Mutating a minibinder against a hemerythrin domain-containing protein

The target is a hemerythrin domain-containing protein from Streptosporangiales.

Target sequence: MHLRLREELAALREDVDTHLDGGPRRPRDLRTHCLAFCSALQRHHTGEDGGAFPALAEQFPGLRPVLDELRRDHVLVEDSLRRLQALLDDLDEKADATEVRTELDSLAALMETHFVYEEKRIVAALNGLKVPGWDRTRPDFLRIG

Starting binder sequence: MSPEEQIKFFLKVMERLIKESEEMLEKVKNEPDPEKREERRAEIENMKFFFEDLYELLRRQLQ

Here is the predicted structure of the unmutated complex.
């Protein structure tokens, strides 16, 4: 999913650059592309915060501090998406494609930092866990005494 | 447990979570409200994608 979202953002940034270079696209077509990407990224984080992270925390309660940290990062990404959406809502003649490009560049940097961090932190936390029933816990039948 | 055995254990947990997500996708087909059905389907599908991505990250550590 992260790879696909990276590719989708790169395609959107190229579309914005083509528009700024005098390409034939209408501002409405660019707005539609930007909003589709915003929706895809919002769905990605909703799936994590509302589904994947709770399920992972049930399997591995020791991950909860890392998952809470990652949810806070999602707030920063959501704030960036709200700024982009506000620009797109005013995209009659008031917000130009330069402002959209600037916000997309900021979002791209934020997303890449967050995706790399998320992948590394979850894997590191899993590798640091004490696996039930193997190293640290004895089966309950060993407690009969 | 060796680091390799621990990664294989996590891979099995991811496989189970992926399978559970697929079962939830089948159950969501029974939601009668088409807007709620599609919203829930997308949420579950994105959760499944996360587990698939994490599976691949962990699997690569065995290489």
């Amino acid at each position: 999913m992260h790879l696909r979202l990276r590719e989708e953002l790169a395609a959107l940034r190229e579309d914005v650059d083509t528009h700024l270079d005098g390409g034939p696209r209408r501002p409405r077509d660019l707005r539609t592309h930007c909003l589709a990407f915003c929706s895809a990224l919002q769905r990605h984080h909703t799936g994590e915060d509302g589904g994947a992270f709770p399920a992972l925390a049930e399997q591995f309660p020791g991950l909860r501090p890392v998952l809470d940290e990652l949810r806070r990062d999602h707030v920063l990404v959501e704030d960036s998406l709200r700024r982009l959406q506000a620009l797109l809502d005013d995209l009659d003649e008031k917000a130009d494609a330069t402002e959209v490009r600037t916000e997309l560049d900021s979002l791209a940097a934020l997303m890449e930092t967050h995706f790399v961090y998320e992948e590394k932190r979850i894997v590191a936390a899993l590798n640091g866990l004490k696996v039930p029933g193997w190293d640290r816990t004895r089966p309950d039948f060993l407690r009969i005494g | 447990m060796s680091p390799e055995e621990q990664i294989k254990f996590f891979l099995k947990v991811m496989e189970r979570l992926i399978k559970e997500s697929e079962e939830m996708l089948e159950k969501v087909k029974n939601e009668p409200d088409p807007e709620k059905r599609e919203e829930r389907r997308a949420e579950i599908e994105n959760m499944k994608f996360f587990f698939e991505d994490l599976y691949e990250l962990l699997r690569r550590q065995l290489q």

Every structure and every effect on binding described here comes from computational prediction rather than laboratory measurement.

Trial 1 makes the mutation D53Q in the binder's second helix, and interaction with the target is predicted to be disfavoured. Asp53 lies against the target's Met1 and forms a hydrogen bond to its backbone. The longer, neutral glutamine keeps the packing but loses the bond, which may account for the decline. The starting design remains the incumbent, the best design so far.

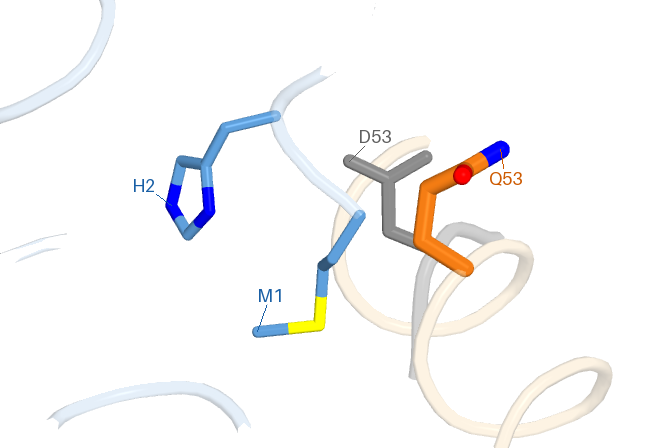
D53Q beside target residues Met1 and His2, with the old side chain in gray, the new one in orange and the target's residues in blue. Here and below, any dashes link polar atoms that lie close in one sampled model; some don't hold up in repeat predictions, and the text doesn't count them.

In trial 2, F10Y, in the first helix, seems to enhance predicted affinity. Phe10 rests against the target's Phe60 and Leu126. Tyrosine preserves both contacts, and its hydroxyl adds a hydrogen bond to the Leu126 backbone. Gaining a polar anchor while keeping the aromatic ring is the likely advantage. This variant becomes the incumbent.

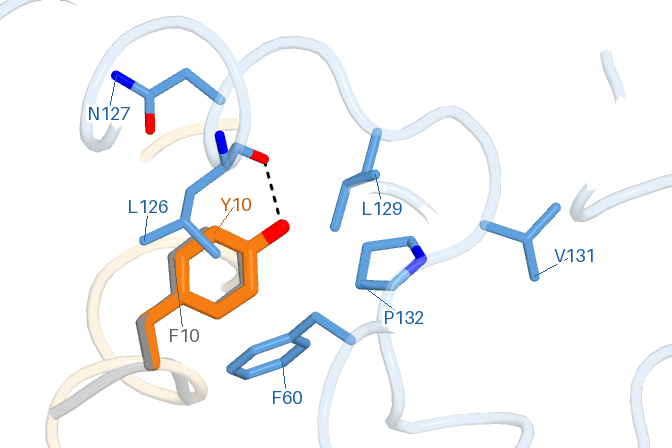
F10Y with target residues Phe60, Leu126 and their neighbours.

Trial 3 introduces F49E, and the computed change in binding is negligible. Phe49, in the second helix, leans on the target's Met1, whereas glutamate finds no lasting partner. That hydrophobic contact evidently contributes little. The incumbent is unchanged.

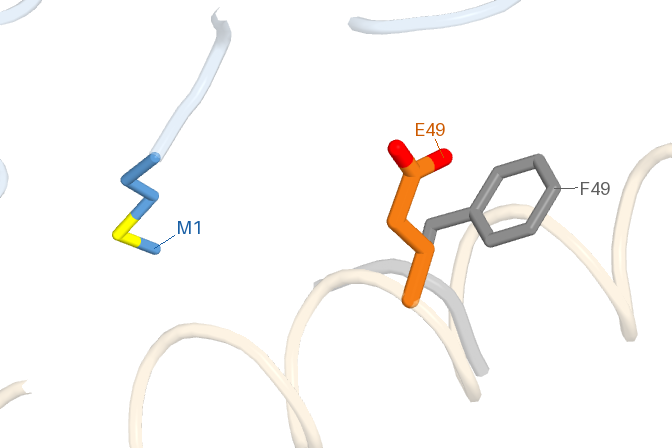
F49E near the target's Met1.

Trial 4 combines L17F and N46A, after which the binder is predicted to hold the target more tightly than the incumbent does. In the first helix, Leu17 only grazes the target's Gln59, while the larger phenylalanine settles against both Ala55 and Gln59. In the second, Asn46 and its alanine replacement each make only glancing contact around the target's Arg43 and His44. The broader packing of Phe17 is a plausible cause, but neither mutation is tested alone. Both are carried forward.

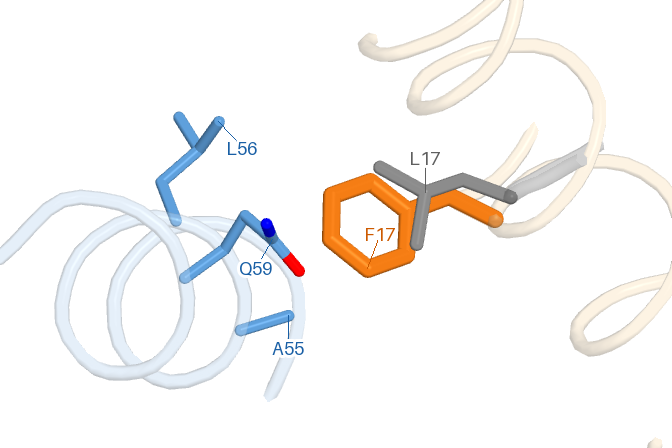
L17F with target residues Ala55, Leu56 and Gln59.

Trial 5 pairs Y10L with D53Y, and predicted binding worsens sharply. Leu10 still reaches the target's Phe60 and Leu126 but cannot make the tyrosine's backbone hydrogen bond. Tyr53 gives up the bond to the target's Met1, instead touching His2 and hydrogen bonding to Glu119. The new contacts apparently cannot compensate for the loss of two backbone bonds, although the blame cannot be divided between the mutations. Both are discarded.

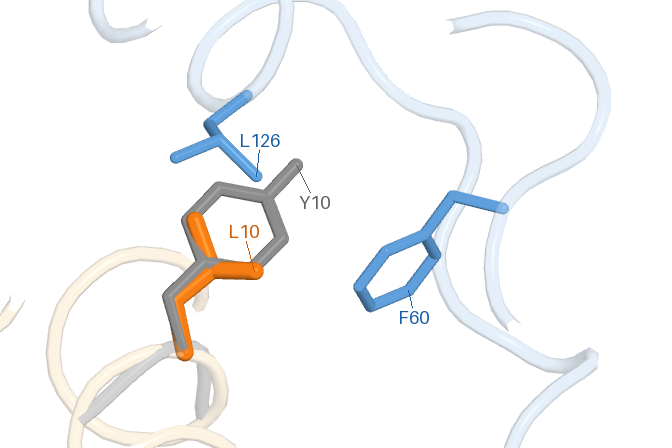
Y10L with target residues Phe60 and Leu126, the old binder laid onto the new pose.

In trial 6, the variant carrying Q6A, D53L and L54F is compared with the incumbent, and its predicted binding is judged far worse. Beforehand, Gln6 in the first helix brushes the target near Leu126, Asp53 bonds to the target's Met1, and Leu54 in the second helix nestles against Ile122 and Leu126. The variant has no reliably placed complex, so its contacts cannot be read. Lost hydrogen bonding and crowding by the new ring are both possible. The incumbent stays.

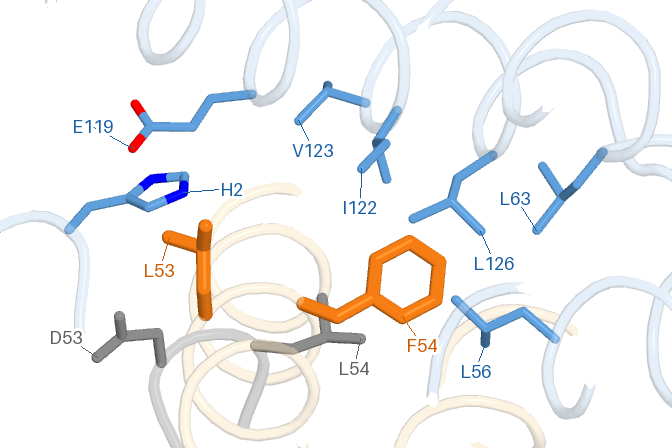
L54F and D53L with target residues including His2, Leu56, Ile122 and Leu126.

Under Q6D and F9E, the mutations of trial 7, interaction with the target is expected to be disfavoured. Asp6 touches the target's Lys130 in place of glutamine's light contacts with Leu126, Asn127 and Leu129. Phe9 skims the target's Gln59 and Phe60, while Glu9 has no stable contact. Such faint interactions explain little, though two new negative charges may suit this largely nonpolar region poorly. Neither mutation is kept.

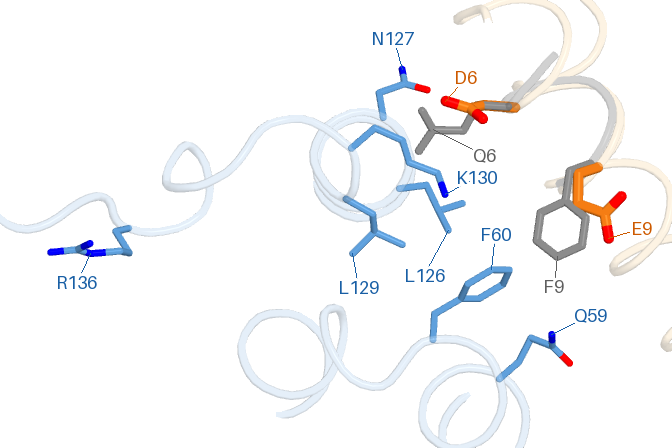
Q6D and F9E with target residues including Gln59, Phe60, Leu126 and Lys130.

In trial 8, M1P, F49E and F50L together seem to enhance predicted affinity. Binder position 1 has no persistent contact before or after, and position 49 remains marginal, shifting from the target's Arg4 to His44. The main difference is at position 50, in the second helix. Phenylalanine spans the target's Glu48, Ala52, Phe53, Leu56 and Ile122, whereas leucine meets Phe53, Glu119 and Ile122.

Nearby, the binder's Asp53 and Leu54 gain contact with the target's Glu119, and Leu57 with Lys120, while Leu54 and Leu58 leave Leu126. The smaller side chain may let the helix seat differently, although F50L is not isolated. All three mutations enter the incumbent.

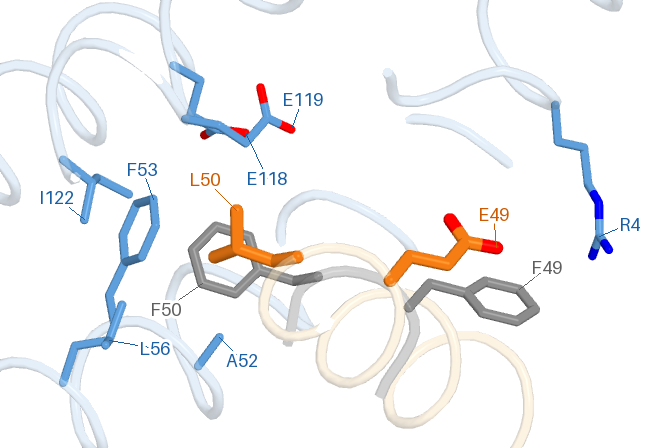
F50L and F49E with target residues including Arg4, Phe53, Glu119 and Ile122.

Trial 9 introduces A42R and L54Y, and the computed change in binding is a large decrease. Ala42, in the second helix, sits against the target's Arg43, so arginine here brings two positive charges together. Tyr54 keeps leucine's contacts with the target's Leu56 and Ile122 and trades Glu119 for a hydrogen bond to Glu118. Charge repulsion, a ring too bulky for the site, or both may outweigh that bond. The incumbent is retained.

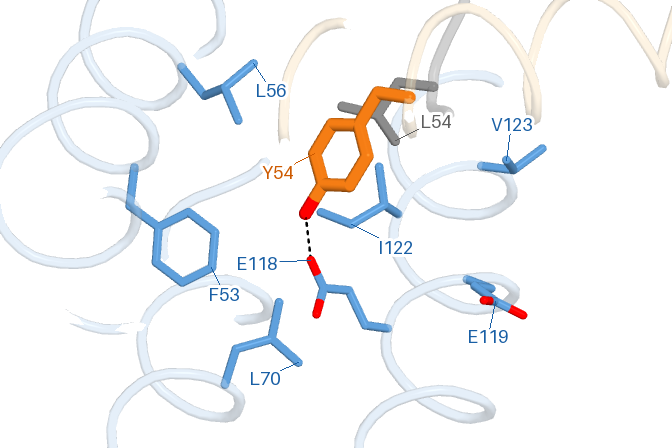
L54Y with target residues including Leu56, Glu118, Glu119 and Ile122.

After F9H, M47K and L54T in trial 10, the binder is predicted to hold the target far more loosely than the incumbent does. In the incumbent, Phe9 lies against the target's Phe60, Pro132 and Trp134; Met47, in the second helix, covers Gly47, Gly51 and Ala52; and Leu54 meets Leu56, Glu119 and Ile122. No dependable binding position emerges for the variant. Making three hydrophobic contact residues more polar at once probably undermines the interface, and the mutations are dropped.

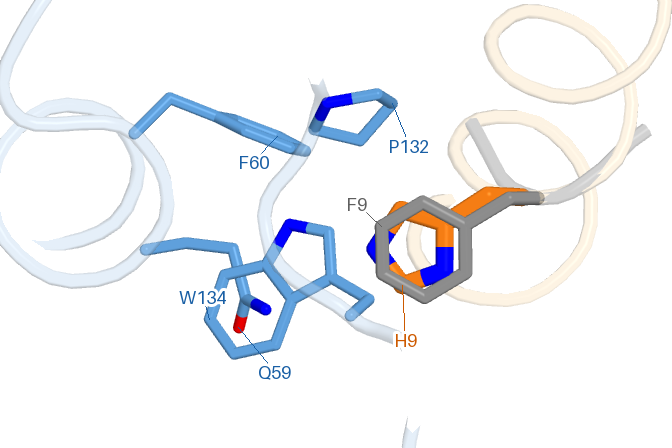
F9H with target residues Gln59, Phe60, Pro132 and Trp134, the variant laid onto the earlier design's pose.

Trial 11 brings together E38R, E39K and L54M in the second helix, and predicted binding holds about level. Position 38 loses a faint contact with the target's Arg43. Lys39 still touches that arginine but forfeits the salt bridge made by Glu39. The binder's Glu43 forms one instead, perhaps offsetting the loss. Met54 preserves leucine's contacts and adds the target's Val123. With no clear gain, the incumbent stands.

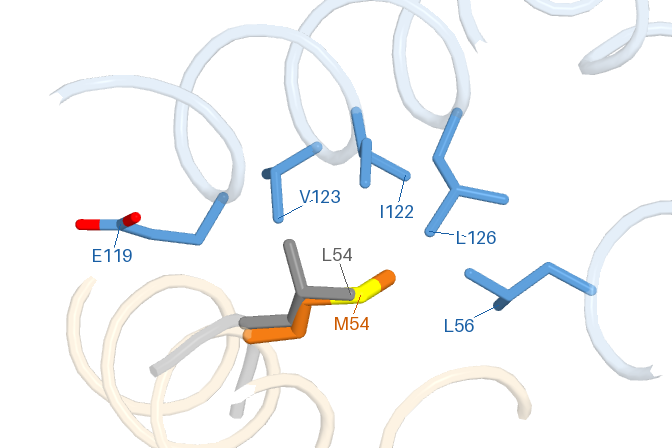
L54M with target residues Leu56, Glu119, Ile122, Val123 and Leu126.

In trial 12, the variant with F9Y and E39D is set against the incumbent, and its predicted binding is judged roughly equivalent. Tyr9 stays against the target's Phe60 and Pro132, losing Trp134 but gaining a hydrogen bond to Gln59. Asp39 maintains the salt bridge to the target's Arg43. Both mutations conserve the essential chemistry, which probably explains the tolerance. Neither is adopted.

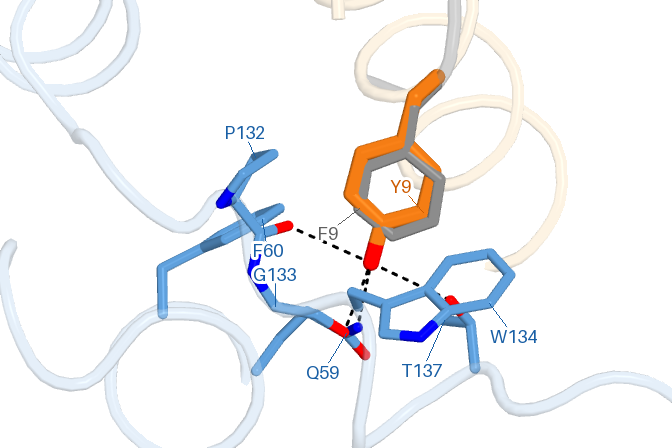
F9Y with target residues including Gln59, Phe60, Pro132 and Trp134.

Under M14F and E38D, in trial 13, interaction with the target is expected to be essentially unaffected. Phe14, in the first helix, presses on the target's Leu56 and Leu126, which methionine only brushes, and Asp38 loses a marginal contact with Arg43. Meanwhile the binder's Phe9 leaves the target's Phe60, and Leu57 leaves Lys120. Packing gained in one place may be cancelled by packing lost in others. The incumbent remains.

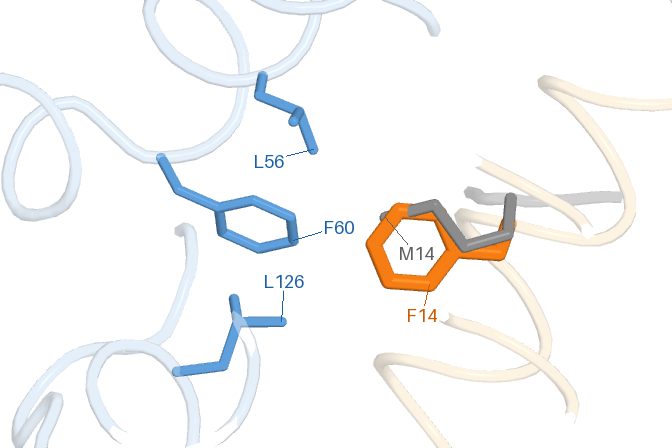
M14F with target residues Leu56, Phe60 and Leu126.

In trial 14, E43L seems to diminish predicted affinity. The binder's Glu43 touches the target's Thr46, and leucine extends this to Arg43 and Gly47, while the binder's Ala42 and Phe9 lose contact with the target's Arg43 and Pro132, respectively. The contacts give no clear explanation, but a negative charge may suit the surroundings of the target's arginine better than a hydrocarbon does. Glu43 is retained.

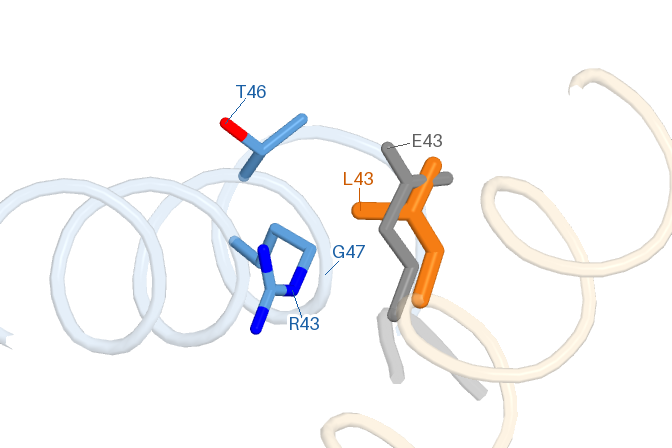
E43L with target residues Arg43, Thr46 and Gly47.

Trial 15 makes M47E alone, and the computed change in binding is a large decrease. Met47 lies over the target's Gly47, Gly51 and Ala52, whose minimal side chains expose a shallow stretch of helix. With glutamate, the binder cannot be placed with confidence. Burying a charge there would probably cost hydration and offer no opposite charge in return, a reading also consistent with the lysine in trial 10. Met47 stays.

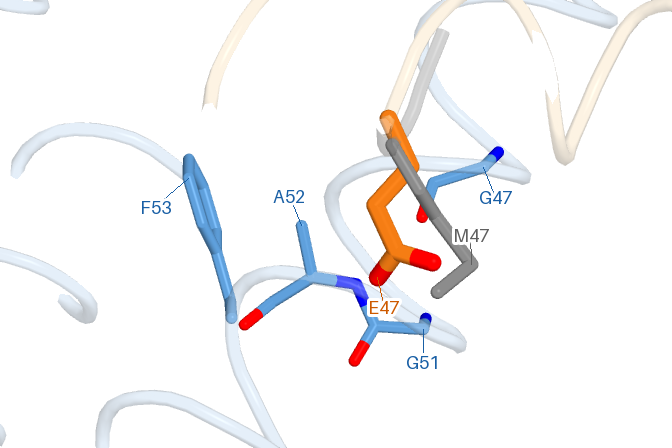
M47E with target residues Gly47, Gly51, Ala52 and Phe53, the variant laid onto the earlier design's pose.

After L54M alone, in trial 16, the binder is predicted to hold the target about as tightly as the incumbent does. Methionine keeps the contacts with the target's Leu56 and Ile122 and exchanges Glu119 for Val123. As trial 11 suggests, a flexible hydrophobic side chain of similar size can stand in for leucine. The incumbent keeps Leu54.

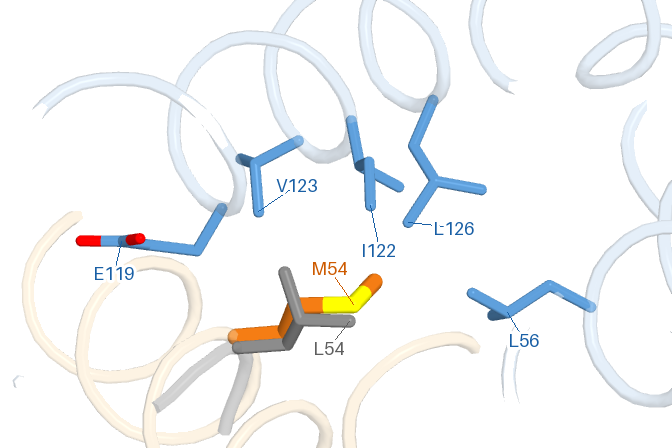
L54M with target residues Leu56, Glu119, Ile122, Val123 and Leu126.

Trial 17 combines V13F, E39S and L54F, and predicted binding worsens greatly. Val13, in the first helix, fits against the target's Gln59 and Phe60, Glu39 pairs with Arg43, and Leu54 sits by Leu56 and Ile122. The variant yields no trustworthy arrangement of the complex. Two enlarged side chains may overfill the interface just as a salt bridge is removed, but their effects cannot be separated. The variant is set aside.

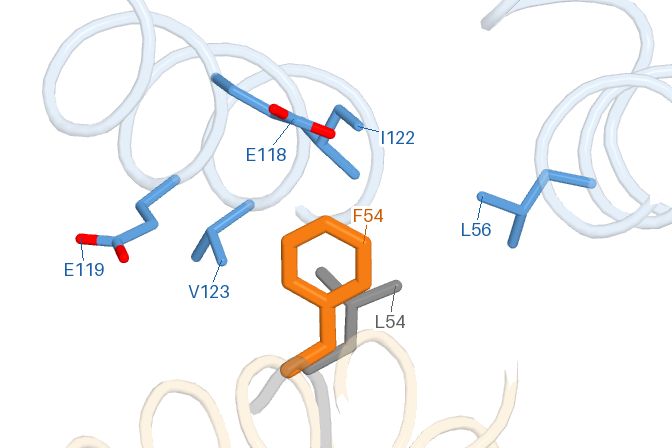
L54F with target residues Leu56, Glu118, Glu119, Ile122 and Val123.

The best design overall is the incumbent from trial 8, carrying M1P, F10Y, L17F, N46A, F49E and F50L. It is predicted to bind far better than the starting design, and its interface is modelled with confidence.

Final binder sequence: PSPEEQIKFYLKVMERFIKESEEMLEKVKNEPDPEKREERRAEIEAMKELFEDLYELLRRQLQ

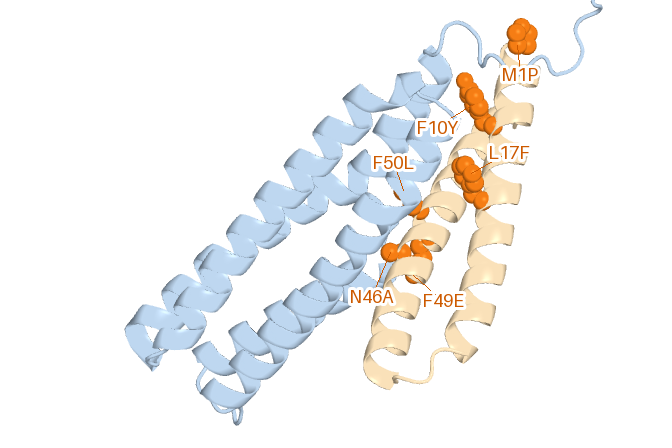
The whole final complex, with the target in pale blue, the binder in pale orange and the side chains that differ from the start as orange spheres.

Against this target, the predictions favor a hydrophobic interface with a few well-placed polar groups. On the binder's first helix, they favor tyrosine at position 10, packing against the target's Phe60 and Leu126 and bonding to the Leu126 backbone. An aromatic ring at 9, valine at 13 and phenylalanine at 17 extend the packing around the target's Gln59 and Phe60. On the second helix, they favor methionine at 47 over the target's Gly47, Gly51 and Ala52, and medium-sized hydrophobic residues against Ile122: leucine at 50 and leucine or methionine at 54. The support for Phe17 and Leu50 comes only from combined mutations.

Among the binder's polar positions, the predictions favor aspartate at 53 and glutamate at 43, with an acidic residue placed to pair with the target's Arg43. Positions 38 and 49 appear tolerant. The clearest thing to avoid is a charge at 47, especially glutamate. Aromatic rings or threonine at 54 and arginine at 42 also warrant caution, since every variant containing them fares far worse in the predictions, though always alongside other mutations.